The target is a DUF4279 domain-containing protein from Streptomyces, and the sequence used here may represent just one of its domains.

Target sequence: MSLVVKGHDLDPDTVTSKLDLQPTGTRSPGHSRWGSPADINGEWRLRCDERSTRRFSEQLETILTAVEPHSKDLIELLANDISVTLTIRGYVDNDSQIILTPEEIRRVARLGIPVVFAPSTSER

The binder is a nanobody, which starts as: EVQLVESGGGLVQPGGSLRLSCAASGFTISDNWMHWVRQAPGKGLEWIGRINPSGSIRYAPSLKSLVTISRDNSKNTLYLQMNSLRAEDTATYYCVRIYISSSGILTAHWGQGTTVTVSS

The site spans the target's K18 to T24 segment, a strand and loop around R47, and a largely helical stretch from E61 to D73. Residues are numbered sequentially along each chain, without an antibody numbering scheme. All structures are computed, and each substitution's effect is inferred from the modelled interface rather than measured. Every candidate is built from, and compared with, the best design so far.

## Candidate 1: W33K/R50H

In the prediction, W33K/R50H seems to diminish affinity sharply. In the starting binder, W33 of CDR1 lies against target L21 and Q22 and hydrogen-bonds to the backbone of target D20, while R50 of CDR2 forms a salt bridge with that aspartate.

The variant cannot be placed reliably, so its contacts are unknown. Lysine lacks the aromatic face, and histidine is shorter than arginine and mostly neutral, so either could be responsible. The starting design stays.

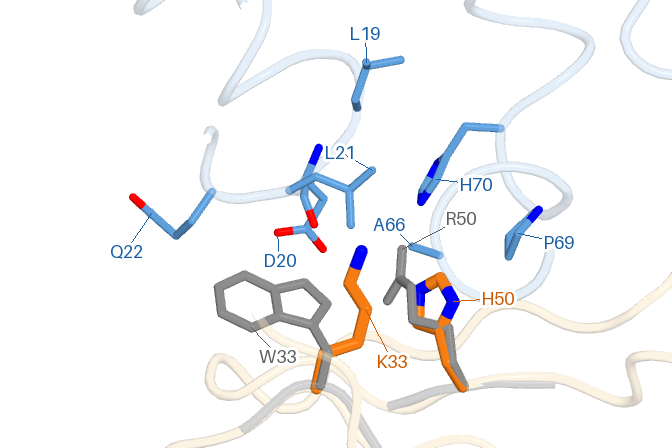
W33K/R50H laid onto the earlier design's pose near target D20, L21 and Q22, with old side chains gray, new ones orange and target residues blue. The close-ups each come from a single predicted structure, whose polar contacts are dashed; the description keeps to bonds found in a majority of the models.

## Candidate 2: A108S

Variant A108S, modelled against the target, shows a gain in affinity. The CDR3 alanine rests against T62 in the target's helix. Serine keeps that contact and adds a hydrogen bond to the threonine, probably helping because it supplies a polar partner with little extra bulk. A108S is carried forward.

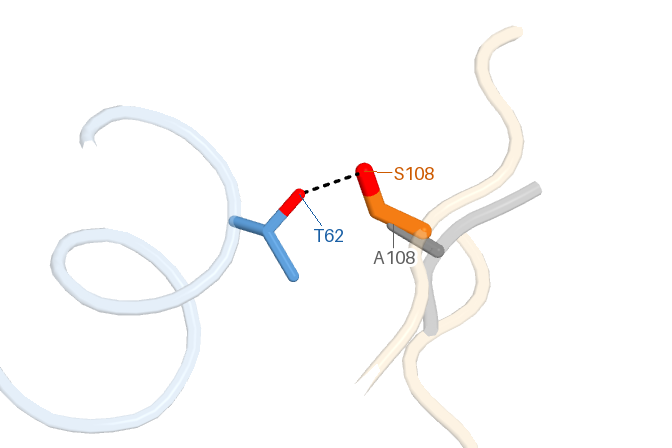
A108S beside target T62.

## Candidate 3: T28S/D31S/I105L/T107H

For T28S/D31S/I105L/T107H, little effect on affinity is expected. CDR1 positions 28 and 31 make no consistent target contact before or after. In CDR3, leucine covers target R47, C48 and D49 as the similarly hydrophobic isoleucine does. Binder T107 only grazes target R54 and T62, whereas histidine hydrogen-bonds to R54, without a net benefit in this combination. None is kept.

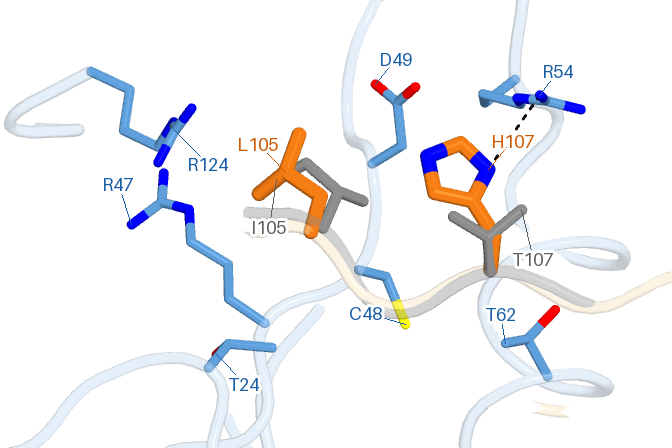
I105L and T107H with target R47, C48, D49, R54 and T62.

## Candidate 4: S103A

S103A seems to leave predicted affinity intact. This CDR3 serine only brushes target R47, and alanine makes no lasting contact, suggesting that the hydroxyl contributes little. The best design so far keeps its serine.

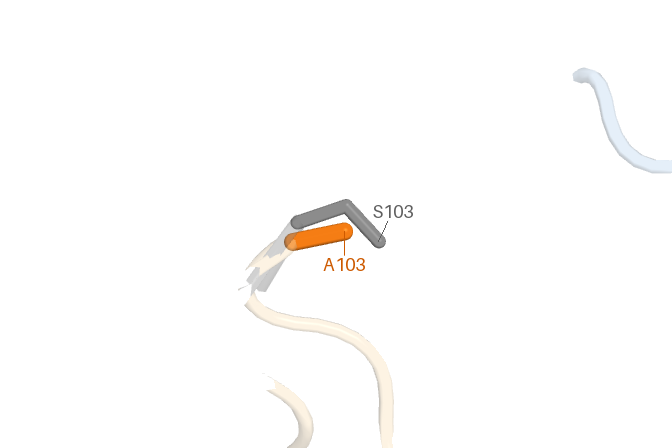
S103A, with no target residue near enough to be drawn.

## Candidate 5: W33Y/N52S

Variant W33Y/N52S brings a computed gain in affinity. Like tryptophan, the CDR1 tyrosine lies against target L21, but its hydrogen bond goes to the backbone of Q22 instead of D20. In CDR2, the shorter serine preserves asparagine's hydrogen bond to target D20.

Unchanged binder residues also gain hydrogen bonds: R50 to target H70, S54 to target D20, and R58 to the backbone of target K18. The smaller side chains may let CDR2 settle more closely, although neither substitution can be credited alone. Both are carried forward.

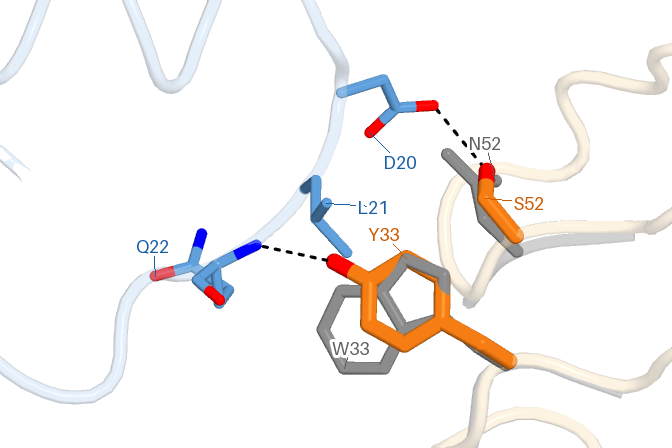
W33Y/N52S with target D20, L21 and Q22.

## Candidate 6: G104R

The predicted effect of G104R on affinity is strongly detrimental. The CDR3 glycine makes only marginal contact with target T24, and arginine adds a hydrogen bond to that residue's backbone, so the contacts do not explain the loss. The loop may need glycine's small size or backbone freedom. Glycine stays.

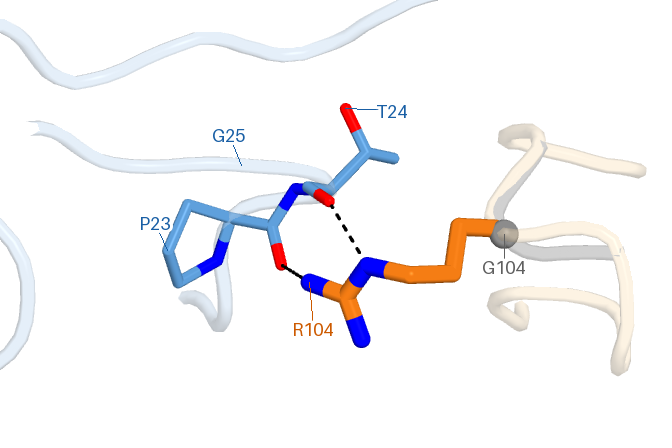
G104R beside target P23, T24 and G25.

## Candidate 7: Y33I/S54K/S103N/L106F

Y33I/S54K/S103N/L106F seems to diminish modelled affinity greatly. Beforehand, binder Y33 engages target L21 and Q22, binder S54 hydrogen-bonds to target D20, and binder S103 has no stable partner. L106 of CDR3 nestles against target L46, T62 and I63 while pairing its backbone with that of target R47.

No dependable binding arrangement emerges. Phenylalanine may crowd the leucine's niche, or the loss of polar contacts at 33 and 54 may matter, but these effects cannot be separated. All are discarded.

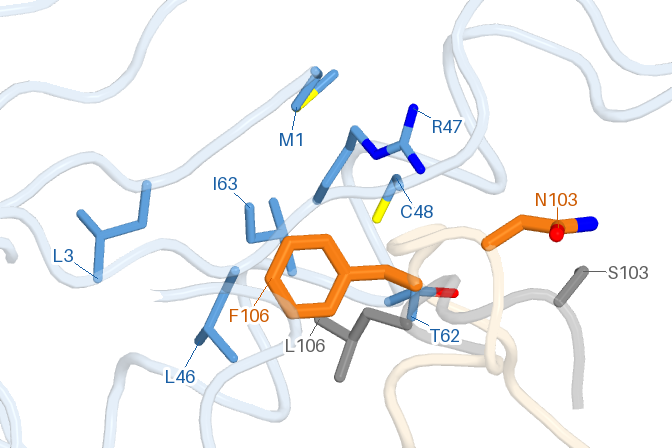
L106F and S103N laid onto the earlier design's pose, with target L46, R47, T62 and I63.

## Candidate 8: V96A/S103I

Variant V96A/S103I, modelled against the target, shows a large loss in affinity. In CDR3, V96 only skims target T65, and S103 has no regular contact. The variant's placement is uncertain, and those sparse contacts do not explain why. Valine may support the base of the loop, or isoleucine may alter its shape. Neither substitution is kept.

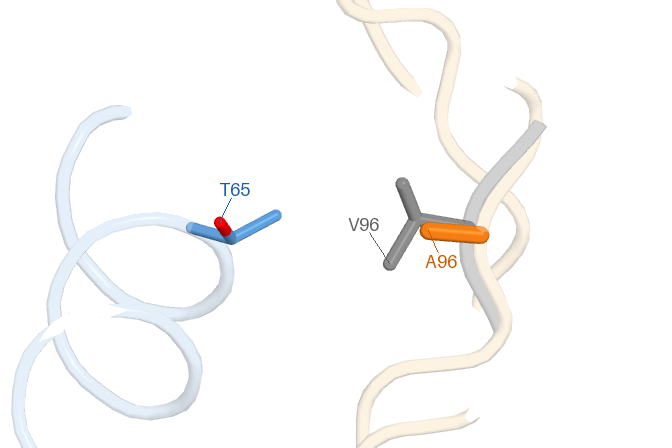
V96A laid onto the earlier design's pose near target T65.

## Candidate 9: Y33F

The computed effect of Y33F on affinity is severely detrimental. Phenylalanine sits against target D20 and L21 but, lacking tyrosine's hydroxyl, loses the hydrogen bond to the target's Q22 backbone. The hydrogen bonds from binder R50 to target H70 and from binder S54 to target D20 also disappear, although R50 gains a salt bridge with D20.

Both tryptophan and tyrosine bond to the target backbone from here, which suggests that this position needs a hydrogen-bonding group as well as a ring. Tyrosine stays.

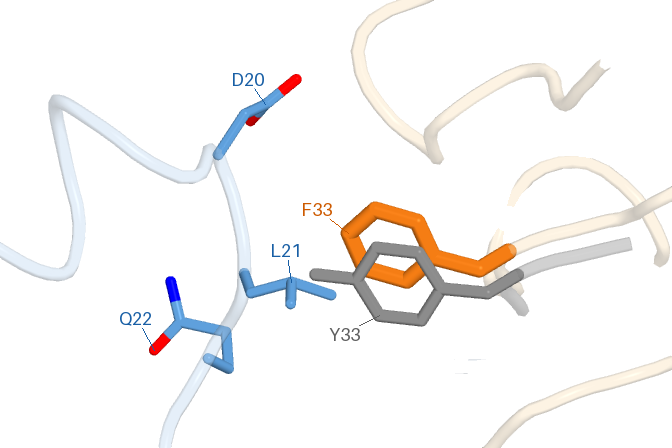
Y33F with target D20, L21 and Q22.

## Candidate 10: S108L

S108L seems to weaken predicted affinity drastically. The binder's serine touches and hydrogen-bonds to target T62, whereas the leucine variant finds no convincing fit. Alanine also lacks that bond yet supports an interface, so leucine's bulk against the helix is the likelier problem. Serine stays.

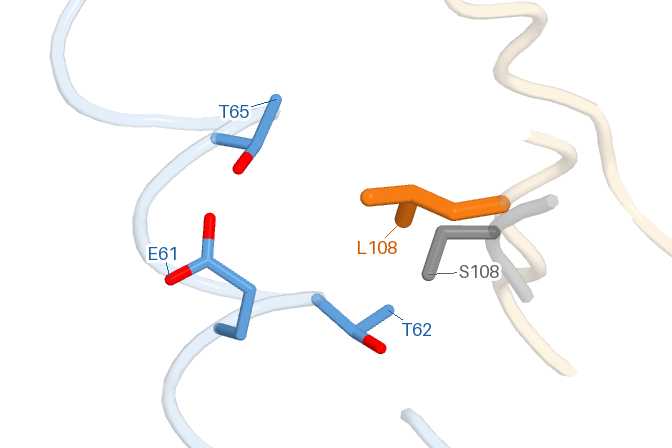
S108L near target E61, T62 and T65.

## Candidate 11: V96E/I105R

Variant V96E/I105R shows a steep loss in predicted affinity. Originally, binder V96 lightly touches target T65, and binder I105 covers target R47, C48 and D49. The new contacts cannot be assigned with confidence. Both substitutions put charge into hydrophobic CDR3 positions, possibly burying the glutamate or setting arginine against the target's positive R47. Both are dropped.

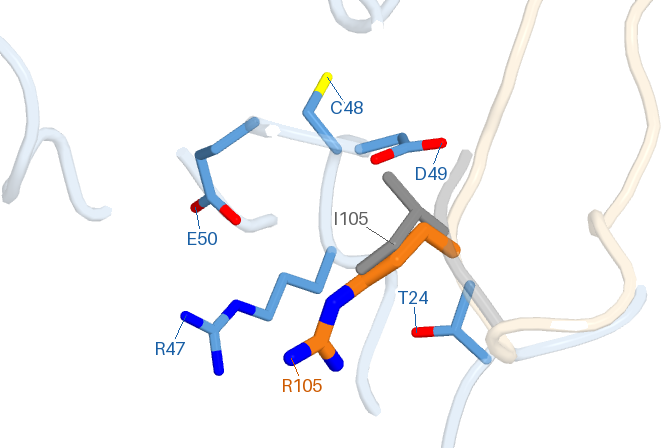
I105R near target R47, C48, D49 and E50.

## Candidate 12: R58K

For R58K, essentially no effect on affinity is expected. Lysine at this CDR2 position preserves the salt bridge with target D73, the packing against target P69 and H70, and the hydrogen bonds to H70 and the P69 backbone. Only the bond to the target's K18 backbone goes, so either long, positive side chain appears to serve. Arginine is retained.

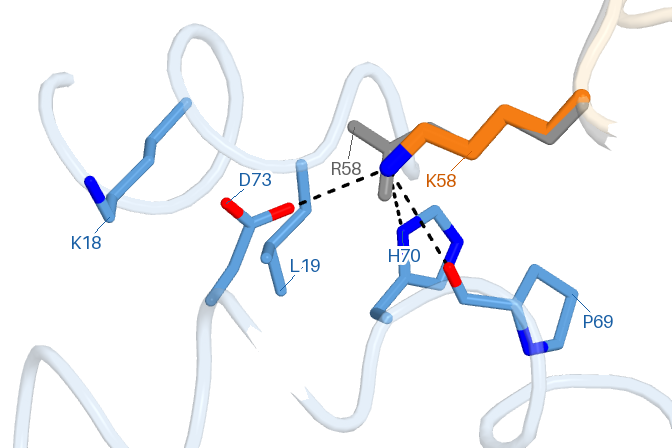
R58K with target K18, P69, H70 and D73.

## Candidate 13: S56T/G104A/I105P/S108E

S56T/G104A/I105P/S108E seems to diminish computed affinity sharply. Binder S56 and G104 have only glancing contacts with target D20 and T24, respectively, while binder I105 lies across target R47 to D49 and binder S108 bonds to target T62.

The variant has no trustworthy placement. Proline and the loss of glycine could distort CDR3, and glutamate may be too large at 108, but no single cause is isolated. None is kept.

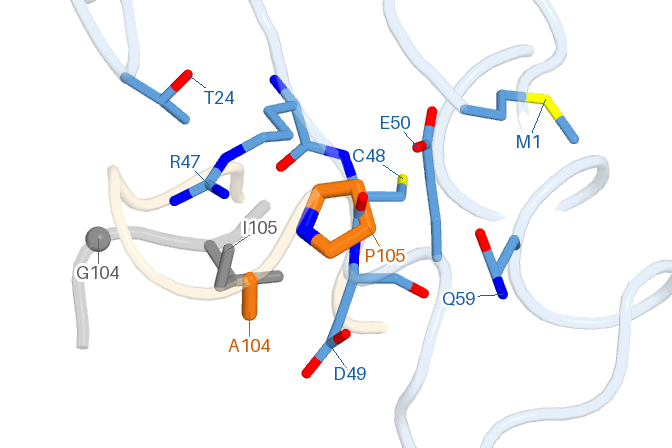
I105P and G104A laid onto the earlier design's pose near target T24, R47, C48 and D49.

## Candidate 14: H35E/R58N/L106F/S108T

Variant H35E/R58N/L106F/S108T, modelled against the target, shows a heavy loss in affinity. Each replaced binder residue has target partners: H35 of CDR1 meets T65, R58 pairs with D73, L106 sits against L46 and I63, and S108 bonds to T62.

The resulting complex is too uncertain to read. Asparagine cannot supply the salt bridge, and L106F again accompanies a large drop, though it is not tested alone. The best design so far is unchanged.

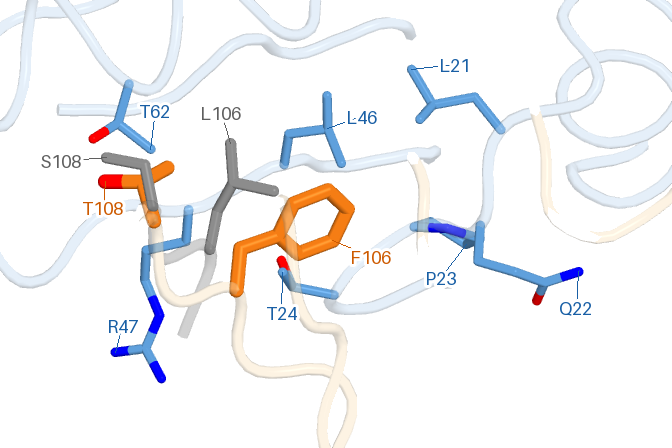
L106F and S108T laid onto the earlier design's pose near target L46, R47 and T62.

## Candidate 15: S56N/S103D/I105Y/T107G

The predicted effect of S56N/S103D/I105Y/T107G on affinity is beneficial. In CDR2, asparagine turns a faint contact with target D20 into packing and a hydrogen bond. In CDR3, aspartate gives the previously unengaged position 103 a salt bridge with target R51. Tyrosine retains isoleucine's contacts with target R47, C48 and D49, and its larger side chain also reaches R51. Position 107 only grazes target T62 either way.

Fuller engagement of target D20 and R51 plausibly explains the gain, though individual contributions are unknown. All are carried forward.

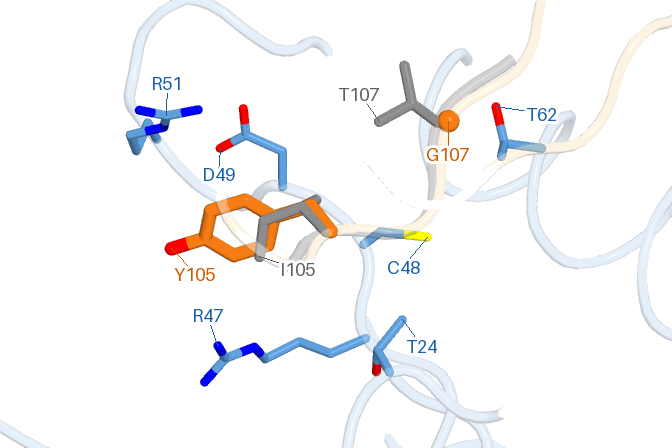
I105Y and T107G with target R47, C48, D49, R51 and T62.

## Candidate 16: Y33W/S52N/N56S/G104R

Y33W/S52N/N56S/G104R seems to diminish predicted affinity greatly. Tryptophan moves the backbone hydrogen bond from target Q22 back to D20. Binder N52 still bonds to target D20, but binder S56 hardly reaches it. Arginine replaces glycine's slight contacts with packing against target T24 and bonds to the P23 and T24 backbones.

Elsewhere, binder W47 loses contact with target E68, and binder R50 and R58 lose their bonds to the backbones of target D20 and K18. G104R is damaging alone and probably contributes here, as may the reversions. None is kept.

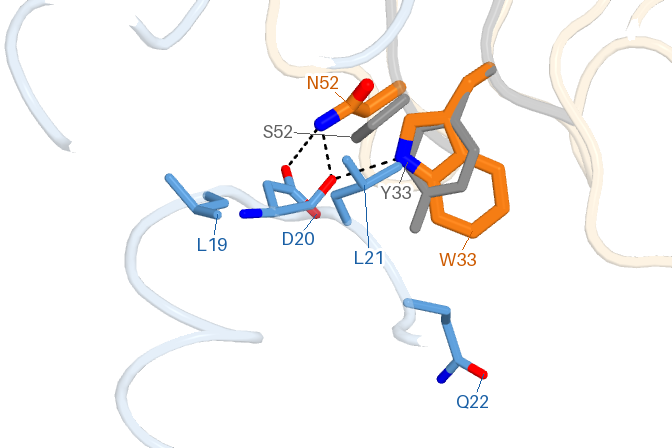
Y33W and S52N with target L19, D20, L21 and Q22.

## What the target wants

The best design overall is candidate 15, which carries W33Y/N52S/S56N/S103D/I105Y/T107G/A108S relative to the start. It is predicted to bind far better than the starting nanobody, with a confidently modelled interface.

Final sequence: EVQLVESGGGLVQPGGSLRLSCAASGFTISDNYMHWVRQAPGKGLEWIGRISPSGNIRYAPSLKSLVTISRDNSKNTLYLQMNSLRAEDTATYYCVRIYISSDGYLGSHWGQGTTVTVSS

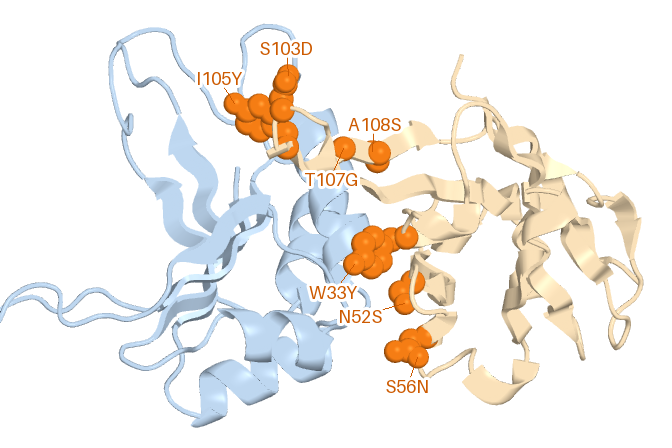
The whole final complex, with the target pale blue, the binder pale orange and side chains that differ from the start as orange spheres.

Around the target's D20 loop, the predictions favor an aromatic side chain that can hydrogen-bond at binder position 33, with tyrosine in the best design, and compact polar residues at 52, 54 and 56. Binder R50 links that loop to target H70, and position 58 suits arginine or lysine opposite target D73.

In CDR3, they favor serine at 108 against target T62 and retain leucine at 106 against target L46 and I63. Aspartate at 103 and tyrosine at 105, both reaching target R51, are favored as part of a group. Binder H35, V96, I98 and I100, with framework W47 and W110, supply further packing, though none is tested alone.

The predictions argue most directly against removing the hydroxyl of binder Y33, replacing G104 with arginine, or placing a bulky leucine at 108. Phenylalanine at 106, proline or arginine at 105, and substitutions at 96 also warrant caution, although that evidence comes only from combinations.